# Side chains at the interface of a minibinder and a DNA repair methyltransferase

The starting design is an 82-residue minibinder that rests its first and fourth helices against methylated-DNA--[protein]-cysteine S-methyltransferase from a Chloroflexota bacterium. All structures and binding changes described here are computed predictions, not measurements.

Target sequence: MAADQRPDDRLVATAVAAPWGPVHVAVSDRGVVAVGLTTTREAFEAGLEARLRRPVRWIGGGEARPALLDRAATVLAEALAGDDSAGLDALPLDLSDRPAFDREVLAAVRAIPRGETRSYGDIARAVDRPGAARAVGGAVGRNPVAMLVPCHRVVAGDGTLGGYGGGWWGDHERLLELKSSLLAAEGVHLPRSLPRGGRGR

Starting binder sequence: MTKEEKRKKIIKKSLELAAKGELAEAAKVFLKGFKDAGLPLSEKNKKKLEKVIKEGNDSLKTFMEFFFYFQSDLKKNYLKKN

Modelled complex:
């Protein structure tokens, strides 16, 4: 059994500005543990407590950020501002608390290049579980690190957007609109649903 | 400061205002900042920012549409050349 020594290792968190509101990010001493796109600070913290059972220290304006948090917040801010997003791929993640299946799926999703998409079925095949697209959808929806694992790039097999995100990290009703916007910024335009009865225009 | 550093600073200030819900002010900072720094901004992007300013506090959707369009336009025309 892995000995999970619980030292006095606090999670540290901050907010990064996005055009729709604050985005929250938290790190452990090993990597980024969470990114919340549309959460309140309170919901983000409650989610971390439920998941990791570790205290969170919030780094406010005017305080020096610990190095890893500063790097993660800076890279995330650059990506949200429309700058180069390649730094997101280099940030260390700490997903050690996640089930093995979730980690495999999230690793496959992380490999999707900017400007490309994969279907849930594509991801299922990539993790050697063909036919497991629904289970992949679950794992993608549990993604705790939005943007760093780019689940907005996972789409329905019929060429439509599909779903986006889990409800525990953001406002579920607005997440699909955000997915469309994130993909559009990457040059990808997909419909929410297929046309019915028309000429396909 | 380089033009790239000026652009990043202007965008950061604009987003900090937008994150607080101050969308007209975010658009004003963006528009004035780009003009003062001599940074290119297409007529389409200028019109979108002016629409945000005119619509005021109810312009979140318009501001997000501007910003994501601007990001796509910027990467296509500016960051690829650097």
């Amino acid at each position: 059994m892995a000995a999970d020594q619980r030292p006095d290792d606090r999670l540290v968190a901050t907010a990064v500005a996005a055009p729709w509101g604050p985005v929250h990010v938290a790190v452990s001493d090993r990597g980024v543990v969470a990114v919340g796109l549309t959460t309140t600070r309170e919901a983000f913290e409650a989610g971390l407590e439920a998941r990791l059972r570790r205290p969170v220290r919030w780094i406010g304006g005017g305080e020096a950020r610990p190095a890893l948090l500063d790097r993660a917040a800076t890279v995330l801010a650059e990506a949200l501002a429309g700058d180069d997003s390649a730094g997101l791929d280099a940030l260390p993640l700490d997903l050690s608390d996640r089930p093995a299946f979730d980690r495999e799926v999230l690793a496959a999703v992380r490999a999707i290049p900017r400007g490309e998409t994969r279907s849930y079925g594509d991801i299922a095949r990539a993790v050697d579980r063909p036919g497991a697209a629904r289970a992949v959808g679950g794992a993608v929806g549990r993604n705790p690190v939005a943007m760093l694992v780019p689940c907005h790039r996972v789409v329905a097999g019929d060429g439509t957007l599909g779903g986006y995100g889990g409800g525990w990290w953001g406002d579920h009703e607005r997440l699909l609109e955000l997915k469309s916007s994130l993909l559009a910024a990457e040059g990808v335009h997909l419909p929410r649903s297929l046309p019915r009865g028309g000429r396909g225009r | 400061m380089t033009k790239e550093e000026k652009r990043k600073k202007i965008i950061k200030k604009s987003l900090e205002l937008a994150a607080k819900g101050e969308l007209a002010e975010a658009a004003k900072v963006f528009l004035k900042g780009f003009k003062d720094a001599g940074l290119p901004l297409s007529e389409k992007n200028k019109k979108k920012l002016e629409k945000v300013i005119k619509e005021g506090n109810d312009s979140l959707k318009t501001f997000m549409e501007f910003f994501f369009y601007f990001q796509s336009d910027l990467k296509k025309n500016y960051l690829k050349k650097n």

From the binder's first helix, Lys8 lies against target Asp83, Ile11 against Ala81, Leu15 against Pro19 and Ala81, and Ala19 against Ala17 and Gly21. From its fourth helix, Phe63, Met64, Phe67 and Phe68 gather around the target's Pro19–Trp20 loop and nearby helices. Further along, binder Gln71 and Lys75 hydrogen-bond to the target backbone between Leu80 and Asp83.

Each variant is built on, and compared with, the best design so far, called the baseline.

## Lys75→Arg

If Lys75→Arg is engineered into this binder, the target is predicted to find it a tighter partner. Lysine hydrogen-bonds to the backbone of target Gly82 and Asp83 and lies against Arg114, despite their like charges. Arginine keeps the Asp83 bond and the Arg114 contact but gives up Gly82. Its flat, delocalized guanidinium group may sit more comfortably beside another arginine. Arg75 joins the baseline.

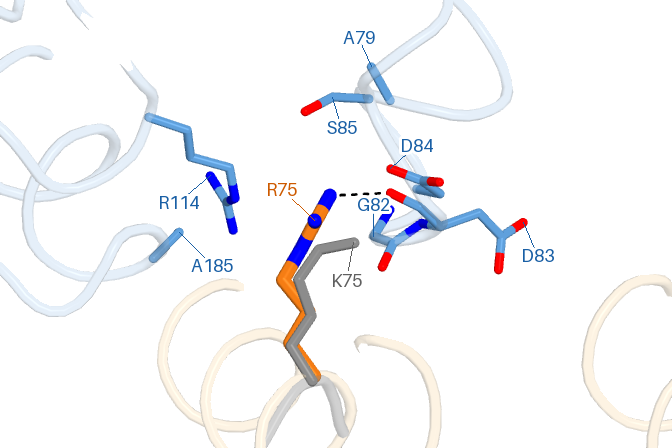
Lys75→Arg near target Gly82, Asp83 and Arg114, with the old side chain gray, the new one orange and target residues blue. Only one of the repeated predictions is pictured each time, with dashes for its possible hydrogen bonds; the text follows the consensus of the predictions, so the two can differ.

## Leu15→Tyr

Introduced into this binder, Leu15→Tyr is a large setback for predicted binding. Leucine spans target Pro19 and Ala81, whereas the tyrosine variant cannot be placed reliably on the target. A rigid aromatic ring probably fits this small nonpolar patch poorly, and Leu15 stays.

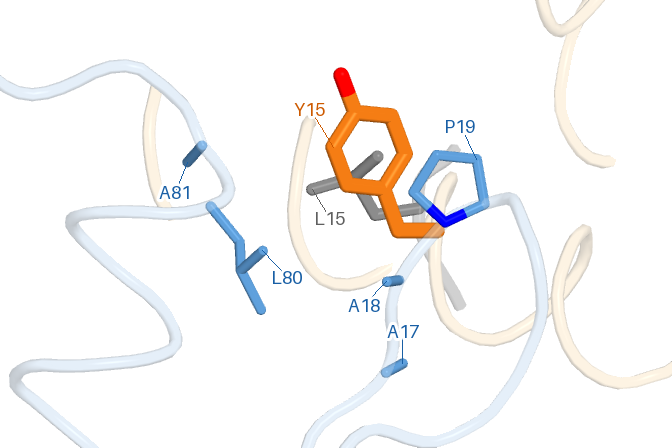
Leu15→Tyr beside target Pro19, Leu80 and Ala81.

## Phe63→Met

The predicted consequence of Phe63→Met is weakened binding. Phenylalanine rests on target Pro19, while methionine finds no lasting contact. Binder Leu15 and Tyr69 pick up contacts, but Phe67 leaves target Ala81, and Gln71 and Arg75 lose their backbone hydrogen bonds. A flat hydrophobic ring against proline may steady the whole helix, so the baseline keeps Phe63.

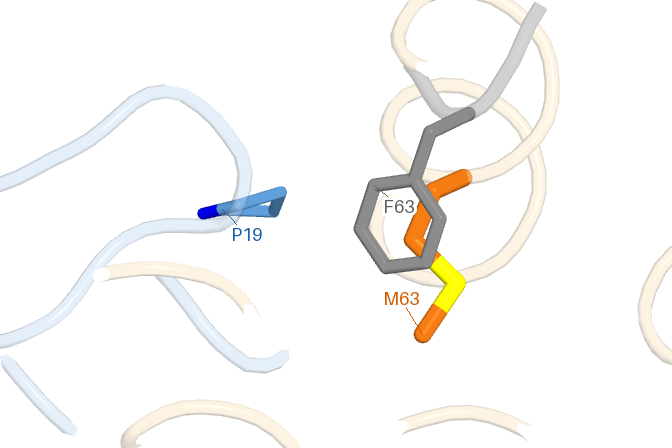
Phe63→Met beside target Pro19.

## Ala18→Glu with Phe63→Leu

With Ala18→Glu and Phe63→Leu together, the target is expected to find the binder a far looser partner. Both original residues touch target Pro19, and the variant has no dependable binding position. A charge beside this nonpolar residue could be costly, as could losing the ring, but the effects cannot be separated. Neither mutation is kept.

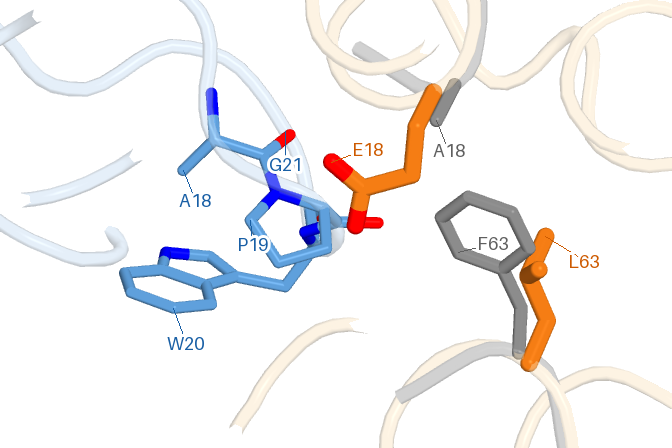
Ala18→Glu and Phe63→Leu near target Pro19 and Trp20, with the variant laid onto the earlier design's pose.

## Gln71→Phe

In this binder, Gln71→Phe is a severe setback for modelled binding. Glutamine hydrogen-bonds to the backbone of target Leu80 and lies against Gly82. With phenylalanine, no convincing arrangement of the complex emerges. The ring adds bulk and cannot replace the amide's hydrogen bond, which plausibly explains the loss. Gln71 remains.

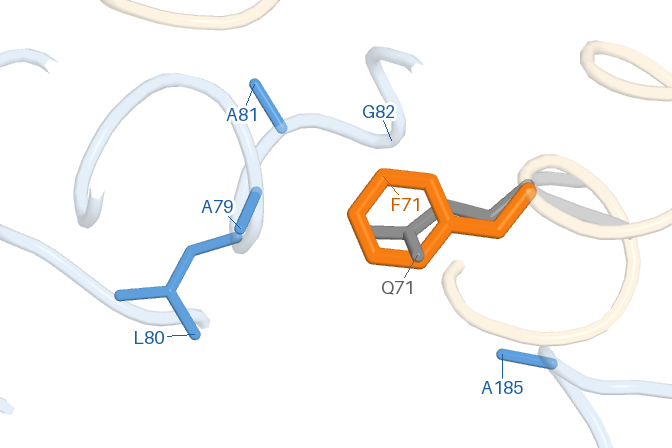
Gln71→Phe near target Leu80, Ala81 and Gly82.

## Arg75→Val

The computed consequence of Arg75→Val is greatly weakened binding. Valine touches target Ala185 but reaches neither Asp83 nor Arg114, and binder Phe68 loses contact with target Leu182. Removing the like charge beside Arg114 evidently does not compensate. This position seems to need a long side chain with a polar tip, and Arg75 is retained.

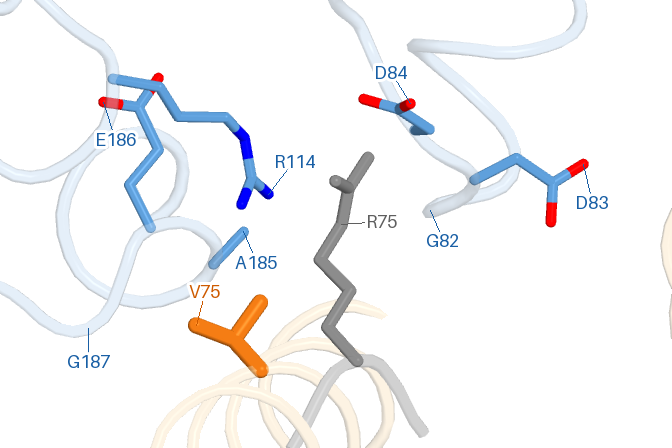
Arg75→Val near target Asp83, Arg114 and Ala185.

## Phe68→Ala

If Phe68→Ala is built into the binder, the target should, by prediction, find it a tighter partner. Phenylalanine touches target Pro19, Trp20, Ser181, Leu182 and Ala185, while alanine keeps only Ser181. Binder Gln71 moves its backbone hydrogen bond from target Leu80 to Gly82, and Arg75 loses its bond to Asp83.

The lost contacts do not explain a gain. Possibly the ring crowds the interface, and a methyl group lets the helices settle together. A residue that touches a great deal need not be helping. Ala68 enters the baseline.

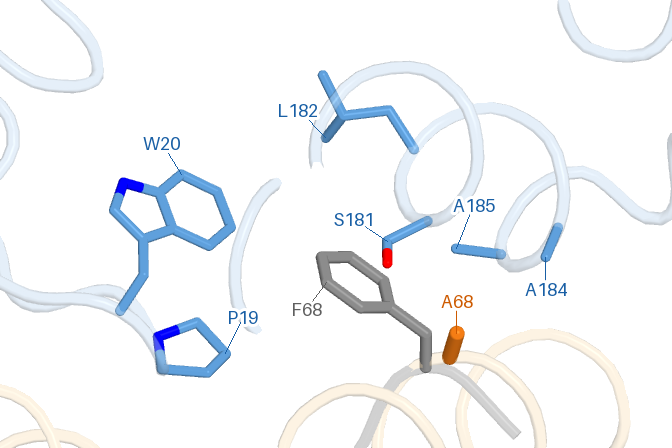
Phe68→Ala among target Pro19, Trp20, Ser181, Leu182 and Ala185.

## Glu16→Arg

Introduced into the baseline, Glu16→Arg is a major setback for predicted binding. Either side chain only grazes target Ala17, although binder Gln71 loses its hydrogen bond to target Gly82. The local contacts do not account for so large an effect. The charge reversal might disturb the binder's own helix or its longer-range electrostatics. Glu16 stays.

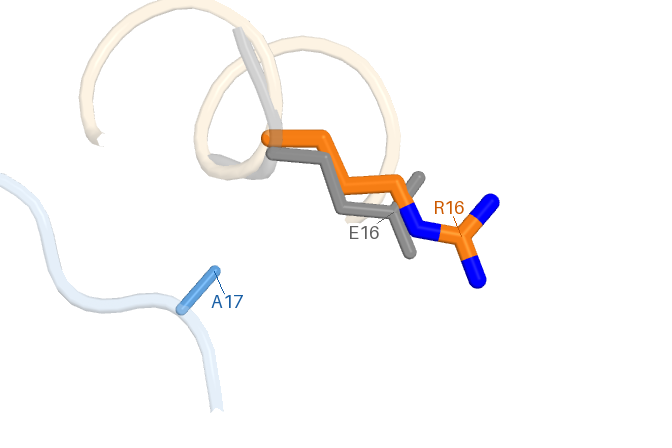
Glu16→Arg beside target Ala17.

## Ile11→Val with Glu65→Lys

The expected consequence of Ile11→Val with Glu65→Lys is strengthened binding. Valine, one carbon smaller, preserves isoleucine's contact with target Ala81. Binder position 65 has no persistent target contact with either charge. Meanwhile, Gln71 shifts its backbone hydrogen bond from target Gly82 to Ala79, suggesting a small change in seating. Neither mutation can be credited alone, and both are carried forward.

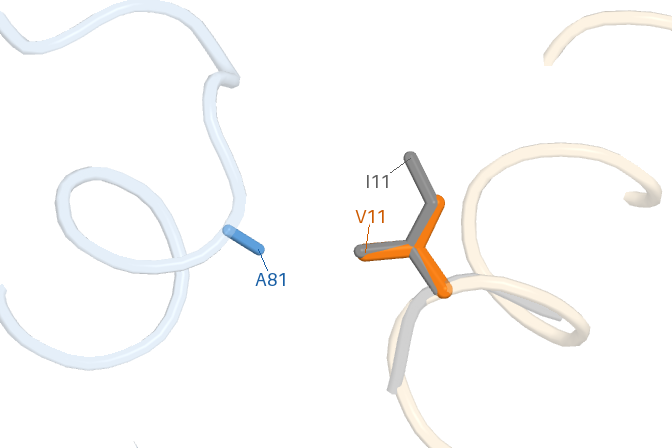
Ile11→Val beside target Ala81.

## Gln71→Asn

If the binder carries Gln71→Asn, the target is predicted to find it a looser partner. Asparagine still touches target Gly82 and Ala185, but the hydrogen bond to Ala79 disappears. Binder Leu74 also loses target Gly82, and Arg75 loses Arg114. The amide is the same but sits one methylene closer to the helix, so reach appears to matter alongside polarity. The baseline keeps glutamine.

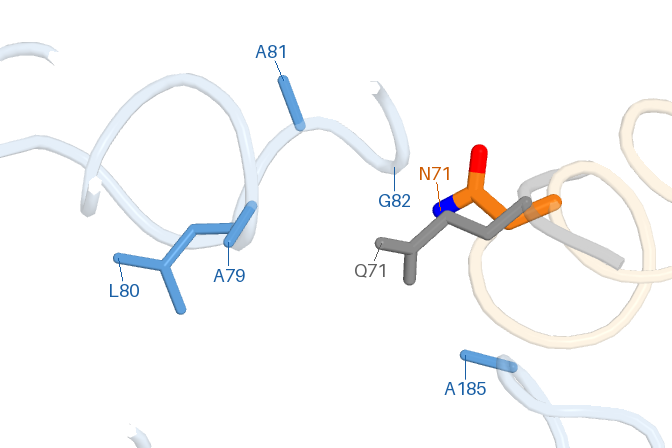
Gln71→Asn near target Ala79, Gly82 and Ala185.

## Met64→Ile

Placed in this binder, Met64→Ile is an essentially neutral change for computed binding. Methionine touches target Trp20 and Leu178. Isoleucine keeps Trp20 and trades Leu178 for Pro19, while binder Leu60 slips off Trp20. One hydrophobic arrangement seems about as good as the other, and with no clear gain, Met64 remains.

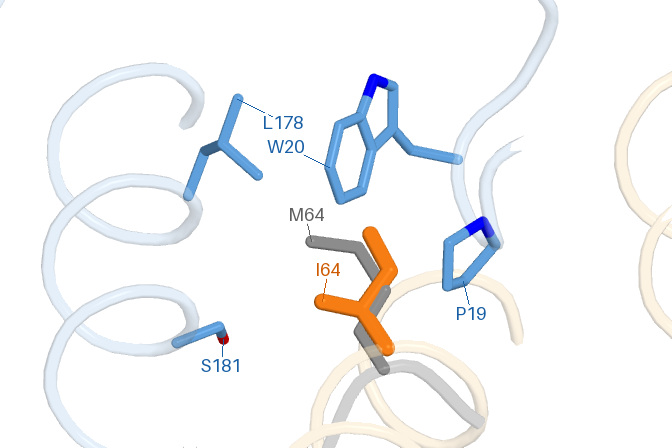
Met64→Ile near target Pro19, Trp20 and Leu178.

## Phe63→His

The modelled consequence of Phe63→His is sharply weakened binding. Phenylalanine covers target Pro19, but the histidine variant has no trustworthy placement. Histidine is aromatic, yet smaller and more polar. Together with the methionine result, this suggests that the site prefers a ring that is also hydrophobic. Phe63 stays.

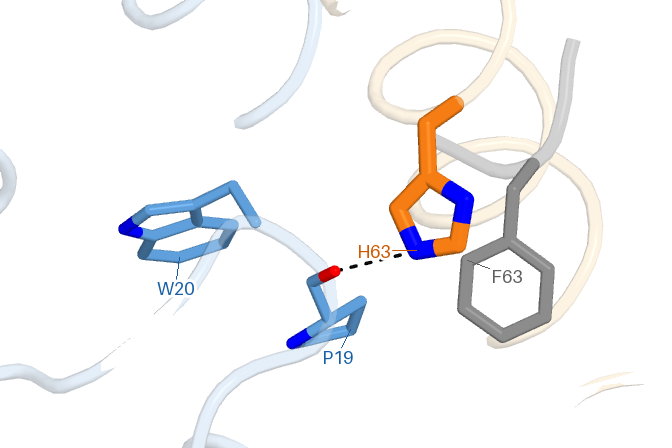
Phe63→His near target Pro19 and Trp20.

## Glu16→Ile with Ala19→Leu

With Glu16→Ile and Ala19→Leu installed, the target is expected to find the binder a much looser partner. Originally, Glu16 skims target Ala17, and Ala19 fits against Ala17 and Gly21. The variant sits differently: Ile16 meets target Ala77 and Glu78, while Leu19 touches Ala17 and Ala77 and forms a backbone-to-backbone hydrogen bond with Ala17. The added hydrophobic surface may encourage a poorer orientation, though neither mutation can be singled out. Both are dropped.

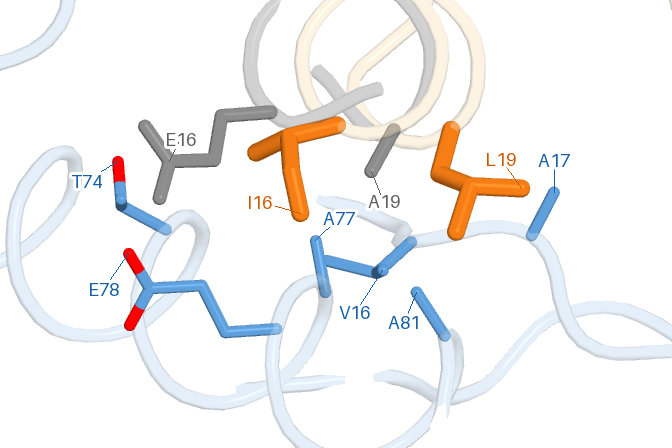
Glu16→Ile and Ala19→Leu near target Ala17, Ala77 and Glu78, with the old binder laid onto the variant's pose.

## Arg7→Asn

Introduced into this binder, Arg7→Asn is a large setback for expected binding. In the baseline, arginine forms a salt bridge with Asp83 in a target loop. Asparagine, short and uncharged, makes no stable contact with the target. Losing the charge pair is the likely cause, and Arg7 is kept.

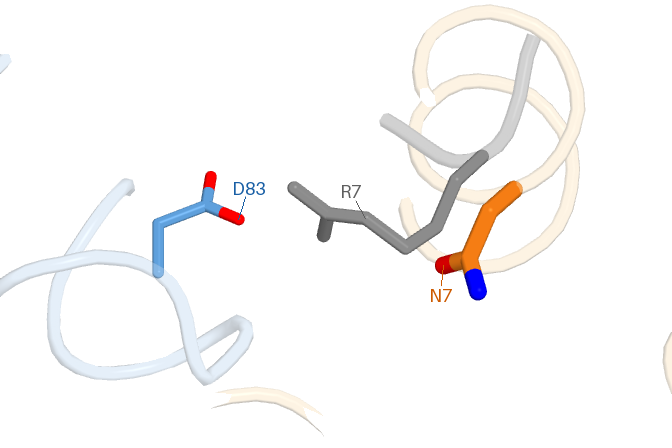
Arg7→Asn beside target Asp83.

## Leu15→Phe

The predicted consequence of Leu15→Phe is weakened binding. The ring keeps target Pro19 but touches Leu80 in place of Ala81. Binder Lys8 turns its contact with target Asp83 into a salt bridge and Glu16 settles against Ala17, but Glu4 approaches the like-charged Asp83. On the other helix, Leu60 loses target Trp20 and Met64 loses Leu178. As with tyrosine, aromatic bulk seems to upset the fit, so Leu15 remains.

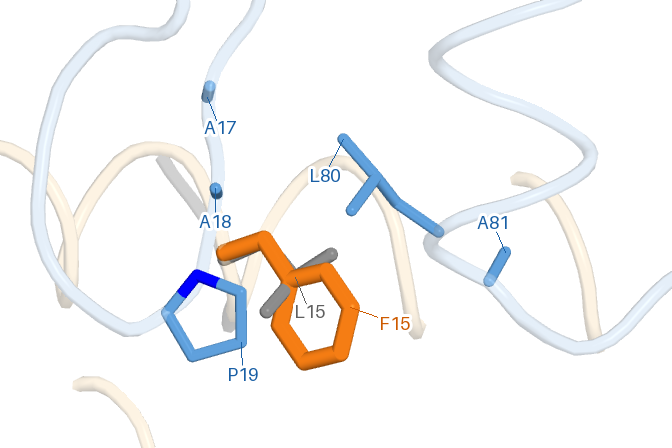
Leu15→Phe near target Pro19, Leu80 and Ala81.

## The resulting design

The best design carries Ile11→Val, Glu65→Lys, Phe68→Ala and Lys75→Arg. It is predicted to bind far better than the starting design, and its interface is modelled with confidence.

Final binder sequence: MTKEEKRKKIVKKSLELAAKGELAEAAKVFLKGFKDAGLPLSEKNKKKLEKVIKEGNDSLKTFMKFFAYFQSDLRKNYLKKN

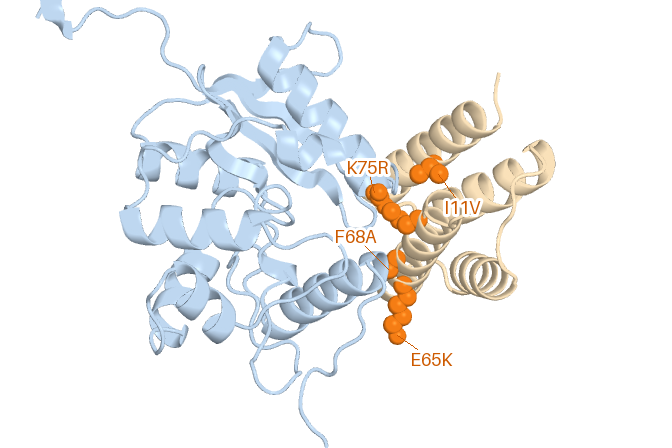
The whole final complex, with the target pale blue, the binder pale orange and side chains that differ from the start as orange spheres.

## What this target wants from a binder

The predictions favor a closely fitted nonpolar core around target Pro19, Trp20 and Ala81. Binder position 63 does best with phenylalanine and position 15 with leucine, while position 64 accepts methionine or isoleucine. Val11, Ala18, Ala19, Leu60 and Phe67 complete this surface, though none is tested alone. At binder position 68, facing target Ser181, Ala184 and Ala185, small alanine is preferred to phenylalanine.

Around that core, the predictions favor long polar side chains on the binder: Arg7 to pair with target Asp83, Gln71 to reach the backbone near Ala79, and Arg75 alongside Arg114. Binder Lys61 also forms a salt bridge with target Glu177, but its contribution is untested.

The same predictions argue against aromatic rings at binder positions 15, 68 and 71, against methionine or histidine at 63, and against shortening residues 7, 71 or 75. They also disfavor arginine in place of Glu16, a reminder that a residue with little target contact is not necessarily free to change.